A site built largely from loops and short stretches of helix poses a mixed chemical problem. Exposed backbone groups need hydrogen-bond partners to replace the water they lose, while nearby nonpolar side chains need covering without leaving charged neighbours unpaired. Here the site belongs to a LytTR family DNA-binding domain-containing protein from Telluribacter, and the binder is a nanobody. All structures and binding effects described are computed, not measured.

Target sequence: MHLYPSVSTPKVPSVHVGAHTHVNPNTIVRMVALRNYTQLFFTDRKSFIVSRTLKYLEETLQPYGNFVRINRHESVNELYVKKCLKSGVVILRDESRIVPSRRRAKKTFEYFNGVQRLY

Starting nanobody: QVQLQESGGGLVQPGGSLRLSCIASGRTFSILAMGWFRQVPGKERTFVSGIKWRTGKTYYVNSVKGRFTISRDRAKNTVYLQMNSLKPEDTAVYYCAALLRGEPDYYWGQGTQVTVSS

The predicted pose of the binder on its target:
Amino acid sequence: MHLYPSVSTPKVPSVHVGAHTHVNPNTIVRMVALRNYTQLFFTDRKSFIVSRTLKYLEETLQPYGNFVRINRHESVNELYVKKCLKSGVVILRDESRIVPSRRRAKKTFEYFNGVQRLY
Amino acid sequence: QVQLQESGGGLVQPGGSLRLSCIASGRTFSILAMGWFRQVPGKERTFVSGIKWRTGKTYYVNSVKGRFTISRDRAKNTVYLQMNSLKPEDTAVYYCAALLRGEPDYYWGQGTQVTVSS
Repeated sequence: MHLYPSVSTPKVPSVHVGAHTHVNPNTIVRMVALRNYTQLFFTDRKSFIVSRTLKYLEETLQPYGNFVRINRHESVNELYVKKCLKSGVVILRDESRIVPSRRRAKKTFEYFNGVQRLY
Repeated sequence: QVQLQESGGGLVQPGGSLRLSCIASGRTFSILAMGWFRQVPGKERTFVSGIKWRTGKTYYVNSVKGRFTISRDRAKNTVYLQMNSLKPEDTAVYYCAALLRGEPDYYWGQGTQVTVSS
């Protein structure tokens, strides 16, 4: 006999990312382009590779989370950004360093440090 | 850390309109994005629309593009969903959702029922 009623937790949204796999987008730390494939890195499971481009995954996942393209090959989940240096280098909570493309460096710093041009 | 309160649901005829609102309170400074999901009994919640809090960029599931418009009022910590040209297949419980910095799970409102029926 259970002393407390079972309380259903809210379902966490799952998104199909390829390889017959659905994941909670908020568990994705970063995504790395490998030509026409993308490697997904997670907080709670081993990384794996899917036969989908980084651009495709960004478009699919943006509604569910905050993924920011840092350079030609990498997007990071803003949930796991610890800080962003003046150079635009993004430091993740696991101390990984993601170096922005030269073109994106200023925009990257401004994005993560809250400085935005008013339009 | 935030509380979300939806309003604006109801019963409407096909082709009608409704406007949903969701007010956030609490630690709203950490909000990265807000949006709407919907759920039909026996099925999982599915994305409807979202808005990035700082930039205002909007996203929609294909089935609602051109009919639904999401907007935000940052001063009031409120997100809105204007739903036009409603169809019976839009019938669901609509949930406000918020994504906060450092919080891997969404925060959810209590849900508001939208019923499109003649």

Numbering is sequential along each chain and follows no antibody scheme. In the starting model, the binder's CDR2 supplies polar contacts: K52 hydrogen-bonds to target N66 and the backbone of Q62 and G65, while R54 forms a salt bridge with target E78. Framework residues F37, F47 and W108 together cover target P10, P13, P63 and Y64, and CDR3 reaches from target N26 to L79. Each step mutates the reference, meaning the best nanobody so far.

## Step 1: Positions 99 and 105

The mutations L99->F and D105->N amount to a predicted downgrade in binding. In the reference, L99 of CDR3 rests against target G65 and L79, while D105 only grazes target V12, N24 and N26. The variant cannot be placed reliably, so its contacts are unknown. A rigid phenyl ring may fit poorly where leucine sits, but neither mutation is isolated. The starting design remains the reference.

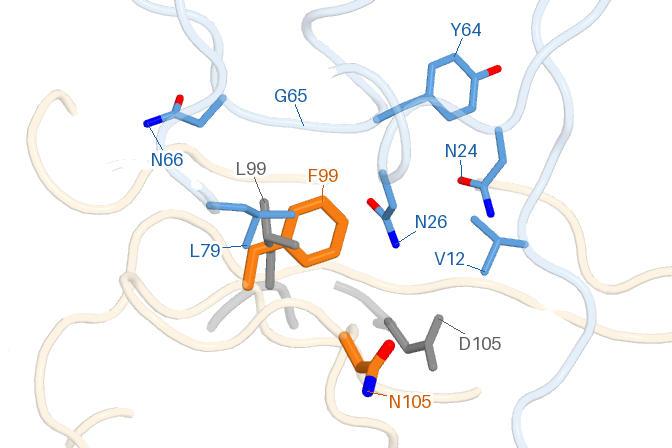
L99->F and D105->N near target N26, G65 and L79, with old side chains gray, new ones orange and target residues blue. Dashes in these pictures mark polar contacts in a single prediction; a bond that most other predictions lack is treated as absent in the text.

## Step 2: Positions 101 and 106

With R101->K and Y106->G, the modelled hold on the target is looser than the reference's. These CDR3 positions originally supply a salt bridge from R101 to target E78, and Y106 packing against target P13 and Y64, with a hydrogen bond to the latter's backbone. No dependable arrangement emerges afterwards. Lysine preserves the charge, whereas glycine removes an entire ring and adds flexibility, making it the likelier cause. Neither mutation is kept.

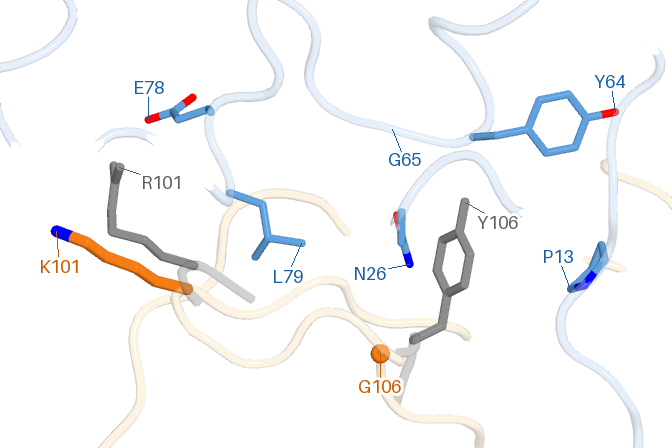
Y106->G and R101->K beside target P13, Y64 and E78.

## Step 3: Positions 30, 33 and 105

The predicted effect of S30->G, A33->L and D105->E is an improvement in binding. In CDR1, A33 only brushes target N66, whereas L33 packs against target G65, plausibly because a longer side chain can reach the backbone that glycine leaves exposed. G30 lightly touches target Y119, and E105 has no stable partner.

Elsewhere, binder F29 and R54 gain packing against target Y119 and V115 respectively, while L99, R101 and Y106 lose theirs against target G65, E78 and Y64. The credit cannot be divided, and all three mutations enter the new reference.

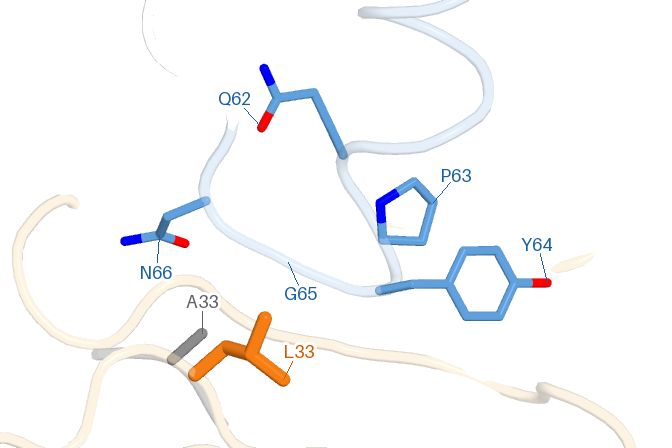
A33->L beside the target stretch from Q62 to N66.

## Step 4: Positions 54 and 59

R54->Y with Y59->W is expected to weaken binding. Besides pairing with target E78, R54 lies against target Y111 and hydrogen-bonds to its backbone. Y54 retains only the packing against target V115. W59 covers target Q62 and P63 as the tyrosine does, so the lost polar contacts of arginine offer the simpler explanation. The reference stands.

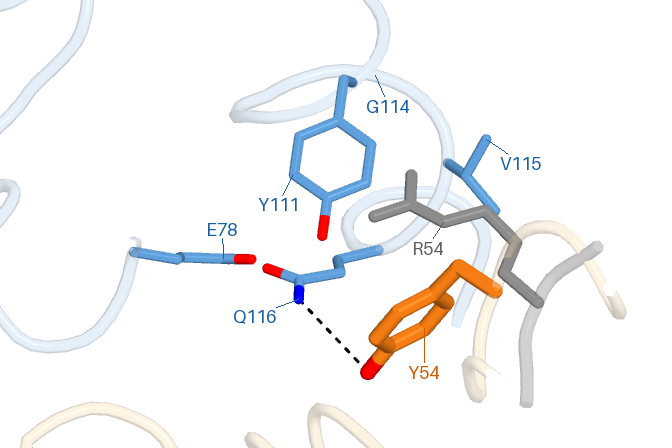
R54->Y near target E78, Y111 and V115.

## Step 5: Positions 56 and 103

Judged against the reference, the variant carrying G56->D and E103->S has a firmer predicted hold. Position 56 in CDR2 makes no lasting contact before or after, and S103 in CDR3 skims target L79, where E103 skims both L79 and R93. Binder L99 gains packing against target N26, while F29 and R54 lose theirs against target Y119 and V115. These contacts do not explain the gain. Both mutations are carried forward.

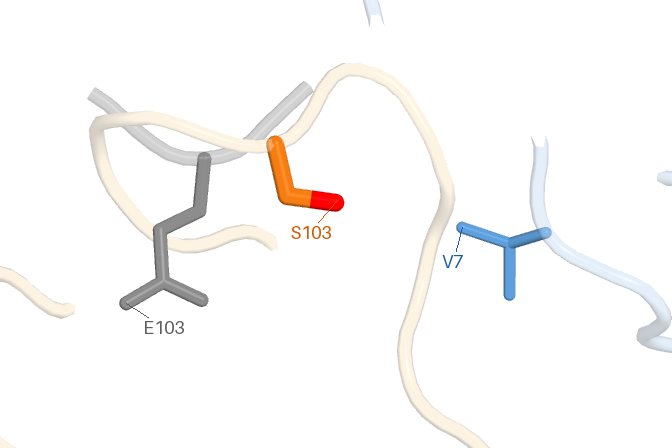
E103->S with target V7.

## Step 6: Positions 32 and 33

The computed effect of L32->K and L33->Y is a large reduction in binding. L32 lightly meets target N66, E78 and L79, and L33 sits against target G65, but the variant finds no convincing placement. Tyrosine may be too large so near the backbone, and lysine may pay for losing water despite the nearby glutamate. Both are discarded.

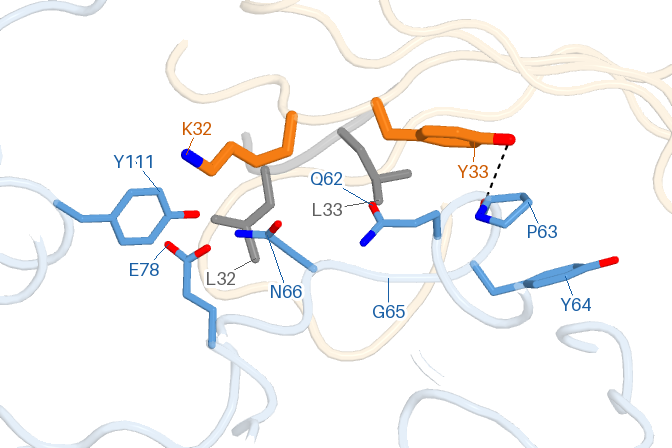
L33->Y and L32->K near target G65, N66 and E78.

## Step 7: Positions 54, 104 and 105

Together, R54->V, P104->I and E105->F count as a predicted downgrade. The binder shifts, and V54 packs against target V115 and L118 in place of arginine's bonds to target E78 and Y111. I104 preserves proline's backbone hydrogen bond to target N26 and adds packing against target Y80, while F105 just reaches target V12. The new nonpolar contacts apparently fail to repay the polar losses, and the reference is unchanged.

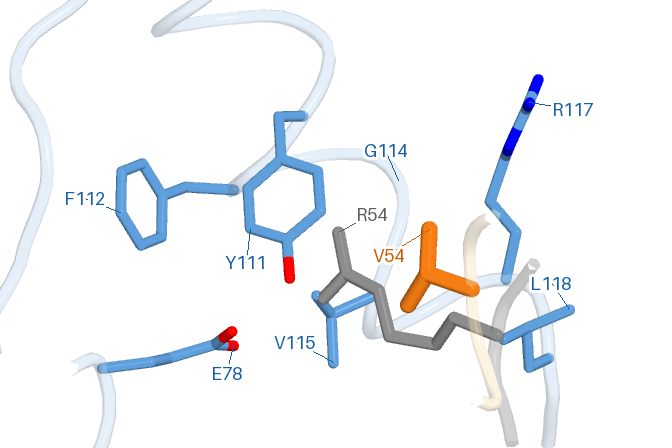
R54->V among target E78, Y111, V115 and L118.

## Step 8: Positions 32 and 54

The variant with L32->F and R54->N is modelled as holding the target far more loosely. F32 now packs against target G65 and N66, but N54 loses the salt bridge and only brushes target Y111 and Y119. The binder moves, with L33 trading target G65 for P63 and K52 losing its bonds to the target backbone. Either mutation could drive this rearrangement, which probably costs more than the ring gains. Neither is retained.

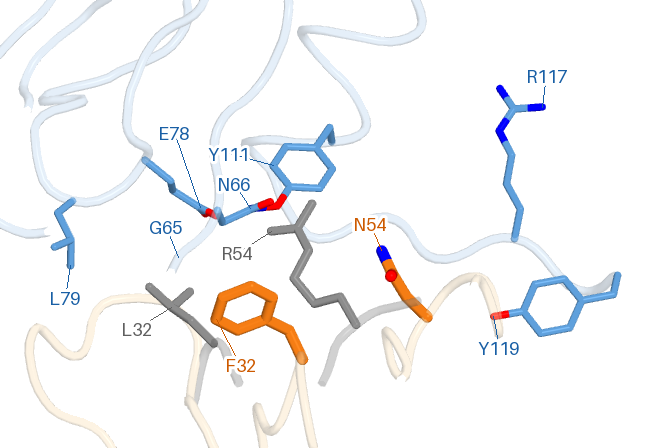
R54->N and L32->F with target G65, N66, E78 and Y111.

## Step 9: Positions 54, 103 and 106

The effect of R54->W, S103->D and Y106->H is a steep fall in predicted binding. W54 leans on target L118 and reproduces none of arginine's polar contacts. H106 exchanges the bond to target Y64's backbone for one to target N26, with packing against target V12. D103, like serine, scarcely meets target L79. The replacement contacts seem poor substitutes, and the reference stays.

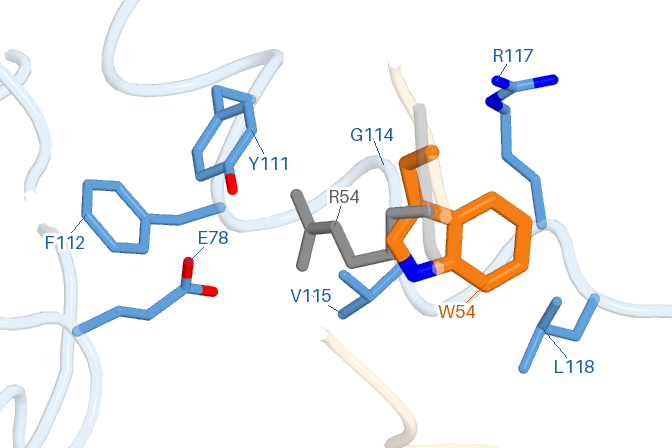
R54->W near target E78, Y111 and L118.

## Step 10: Positions 52 and 54

K52->S with R54->S represents a major downgrade in computed binding. In the reference, these long, positive side chains bond to target Q62, G65 and N66, and to target E78 and Y111, respectively. The variant has no reliable docking geometry. Serine can donate a hydrogen bond, but it is uncharged and probably too short to reach the same partners. The pair is dropped.

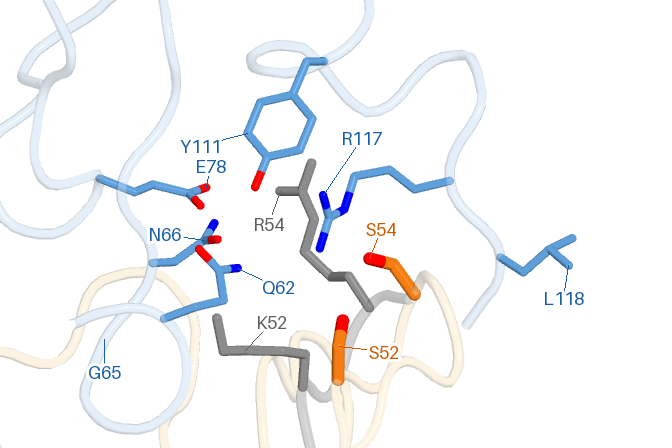
R54->S and K52->S with target Q62, G65, E78 and Y111.

## Step 11: Positions 52 and 105

With K52->D and E105->I, the expected grip is much looser than the reference's. The model settles on no trustworthy complex. Since E105 has no persistent contact to lose, suspicion falls on position 52: lysine's ammonium group donates hydrogen bonds to backbone carbonyls, which aspartate's carboxylate cannot do. Neither mutation advances.

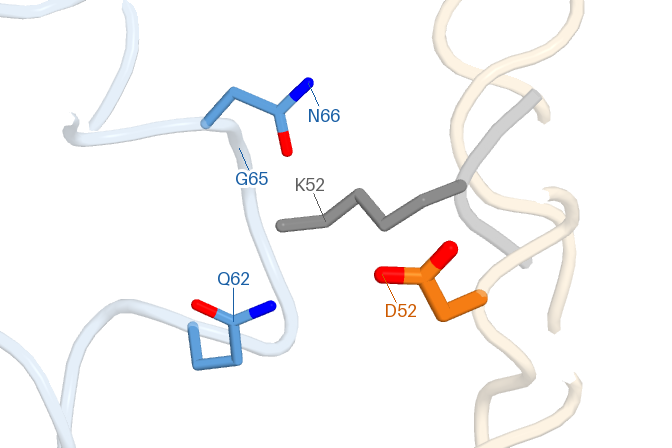
K52->D beside target Q62, G65 and N66.

## Step 12: Positions 32 and 106

L32->S and Y106->N greatly reduce predicted binding. Smaller polar residues replace a leucine bordering target E78 and L79 and a tyrosine bonded to target Y64's backbone. The variant's placement is uncertain, so lost reach and nonpolar surface are only a plausible explanation. The reference is kept.

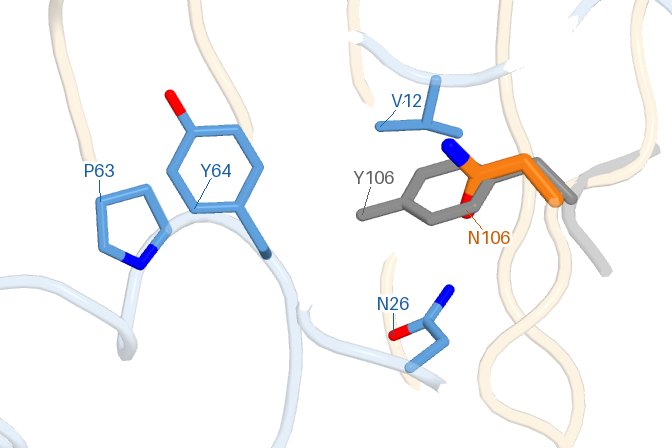
Y106->N, laid onto the earlier design's pose, near target V12, N26 and Y64.

## Step 13: Positions 32 and 33

The pair L32->F and L33->F is a severe downgrade in the prediction. Both positions stay hydrophobic, yet no credible arrangement replaces that of the leucines beside target G65 and N66. As with the tyrosine in step 6, an aromatic ring at 33 may exceed the available space, although position 32 changes in both cases. The leucines remain.

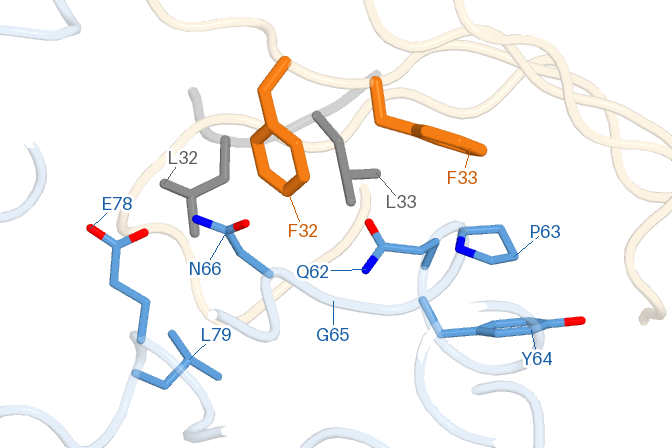
L33->F and L32->F near target G65, N66 and L79.

## Step 14: Positions 99, 103 and 105

Compared with the reference, L99->N, S103->D and E105->D give a looser modelled hold. N99 hydrogen-bonds to target N26 but gives up leucine's packing against that residue and target L79. Both aspartates make only glancing contact. Binder L32 gains packing against target N66 as L33 loses it against target G65. A hydrogen bond may be inadequate compensation for leucine's fit, and the variant is set aside.

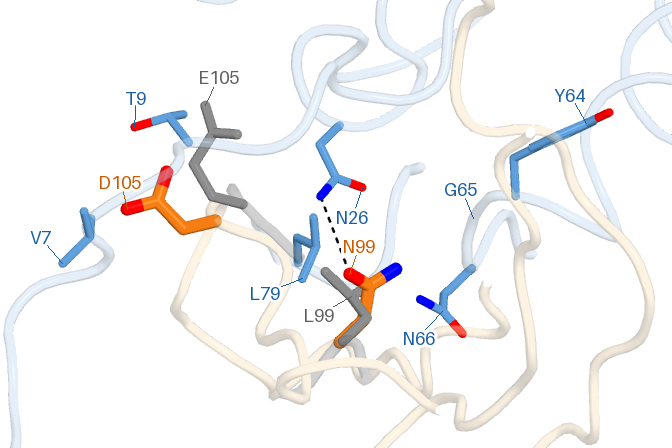
L99->N and E105->D with target N26, G65 and L79.

## Step 15: Positions 52 and 104

The predicted effect of K52->E and P104->S is a large loss of binding. No well-defined complex results. Glutamate is longer than aspartate but equally unable to donate lysine's bonds to the backbone of target Q62 and G65. Serine could in principle keep P104's backbone bond to target N26, though it may loosen the loop. Both mutations are rejected.

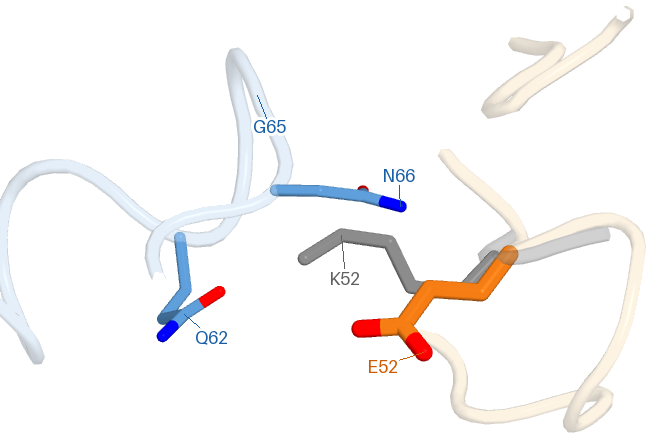
K52->E, superimposed on the earlier design's pose, beside target Q62, G65 and N66.

## Step 16: Positions 100 and 103

L100->I with S103->A is a downgrade in computed binding. Both CDR3 positions graze target L79 before and after, and binder L99 loses its packing against target N26. The β-branched isoleucine might alter the loop's shape, but the direct contacts explain little. The reference is unchanged.

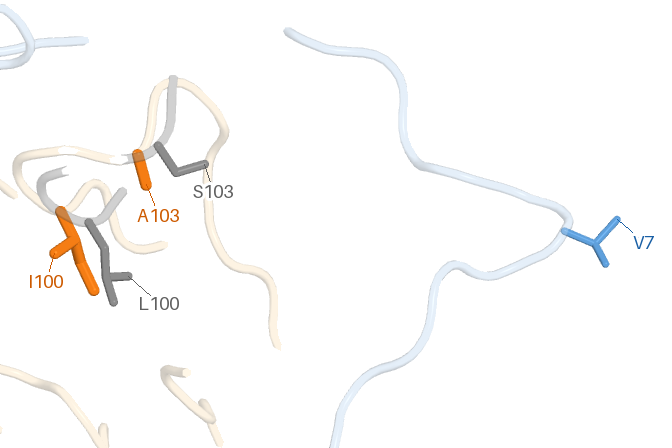
S103->A and L100->I with target V7.

## Step 17: Positions 33, 54 and 102

The variant bearing L33->Q, R54->L and G102->L has a far looser predicted hold. Q33 trades packing against target G65 for a bond to target P63's backbone, L54 has no stable contact, and position 102 stays marginal. Binder Y59 gains a hydrogen bond to target Q62, but L99 no longer packs against target N26 and L79. The new bonds evidently do not offset the lost packing and salt bridge, and nothing is carried forward.

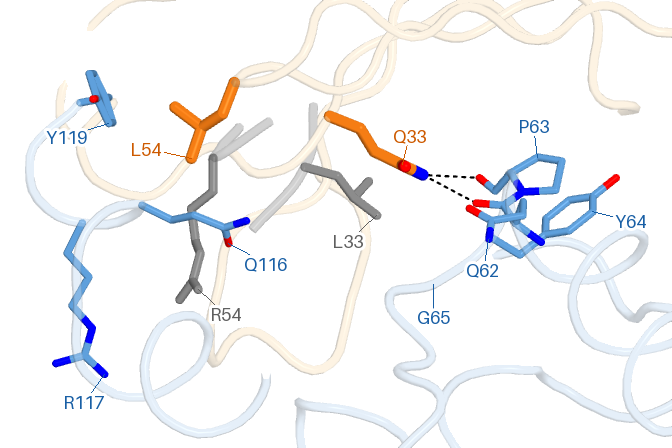
R54->L and L33->Q near target P63, G65 and R117.

## Step 18: Positions 52 and 59

K52->D and Y59->L sharply reduce expected binding. The mutations remove lysine's hydrogen-bond donor and the ring covering target Q62 and P63, leaving the binder's orientation unresolved. The resemblance to step 11, where the same aspartate has a different companion, points toward position 52 without clearing position 59. The reference stands.

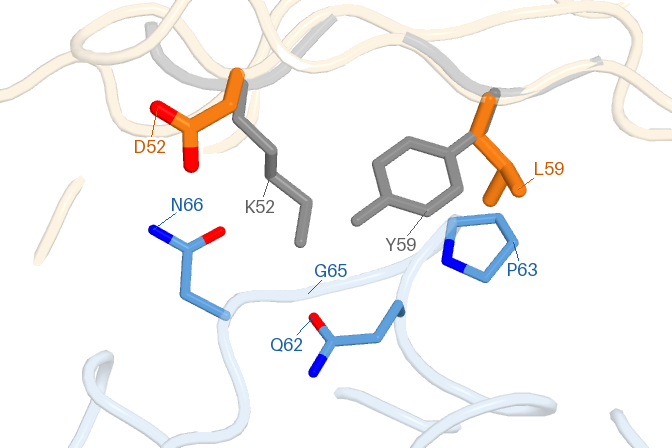
K52->D and Y59->L, laid onto the earlier design's pose, with target Q62, P63, G65 and N66.

## Step 19: Positions 101 and 103

R101->Y and S103->N amount to a predicted upgrade in binding. R101's salt bridge to target E78 gives way to a tyrosine that packs against target E78, L79 and R93 and hydrogen-bonds to target V81's backbone. A neutral ring with a polar tip plausibly suits this mixture of acidic, basic and nonpolar groups better than a positive charge does. N103, like serine, only skims target L79, so Y101 is the likelier contributor, though it is not tested alone. Both mutations are adopted.

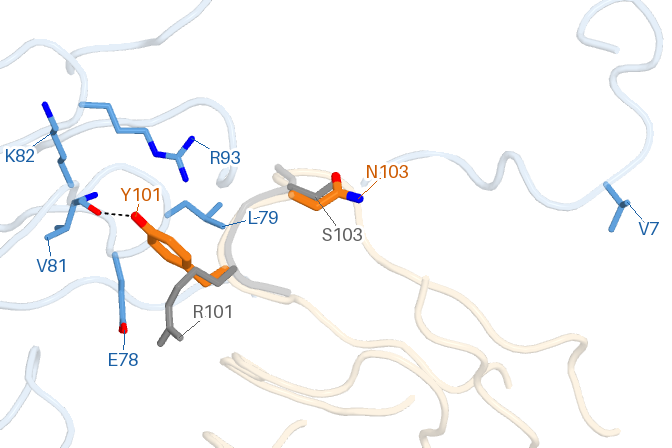
R101->Y and S103->N near target E78, L79, V81 and R93.

## What the predictions favor

The best design overall comes from step 19 and is predicted to bind far better than the start, with a confidently modelled interface. Its net mutations are S30->G, A33->L, G56->D, R101->Y, E103->N and D105->E.

Final nanobody: QVQLQESGGGLVQPGGSLRLSCIASGRTFGILLMGWFRQVPGKERTFVSGIKWRTDKTYYVNSVKGRFTISRDRAKNTVYLQMNSLKPEDTAVYYCAALLYGNPEYYWGQGTQVTVSS

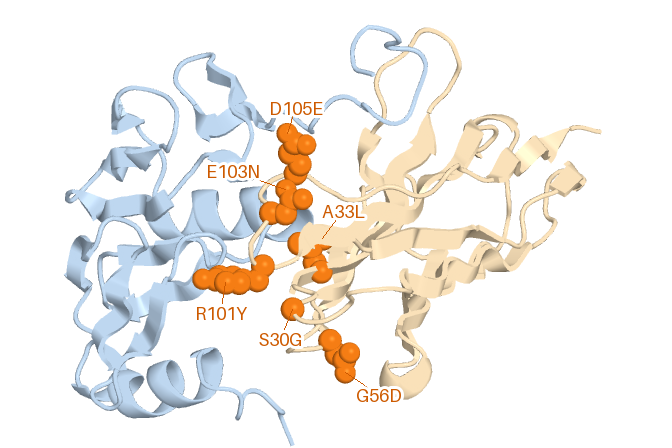
The final complex, with the target pale blue, the binder pale orange and side chains that differ from the start as orange spheres.

Because every step combines mutations, preferences at single positions are inferences. The clearest is for long, positive hydrogen-bond donors in CDR2: K52 for the backbone of target Q62 and G65, and R54 for target E78 and the backbone of Y111. Every variant replacing either fares worse in the predictions, and those lacking K52 always by a wide margin.

Around these, the predictions favor leucine at binder positions 32, 33 and 99, collectively covering target N26, G65, E78 and L79. Tyrosines at 101 and 106 combine packing with bonds to the backbone of target V81 and Y64. Binder Y59 covers target Q62 and P63, and the backbone of P104 engages target N26. Framework F37, R45, F47 and W108 complete the interface over target P10, P13, P63 and Y64, although no alternatives are tested there.

The changes to avoid, on this modelled evidence, are acidic or short residues at 52, neutral replacements at 54, aromatic or polar substitutes for those leucines, and smaller side chains at 106. The favored binder keeps its CDR2 donors and close aliphatic fit while extending its contact toward target V81 and R93.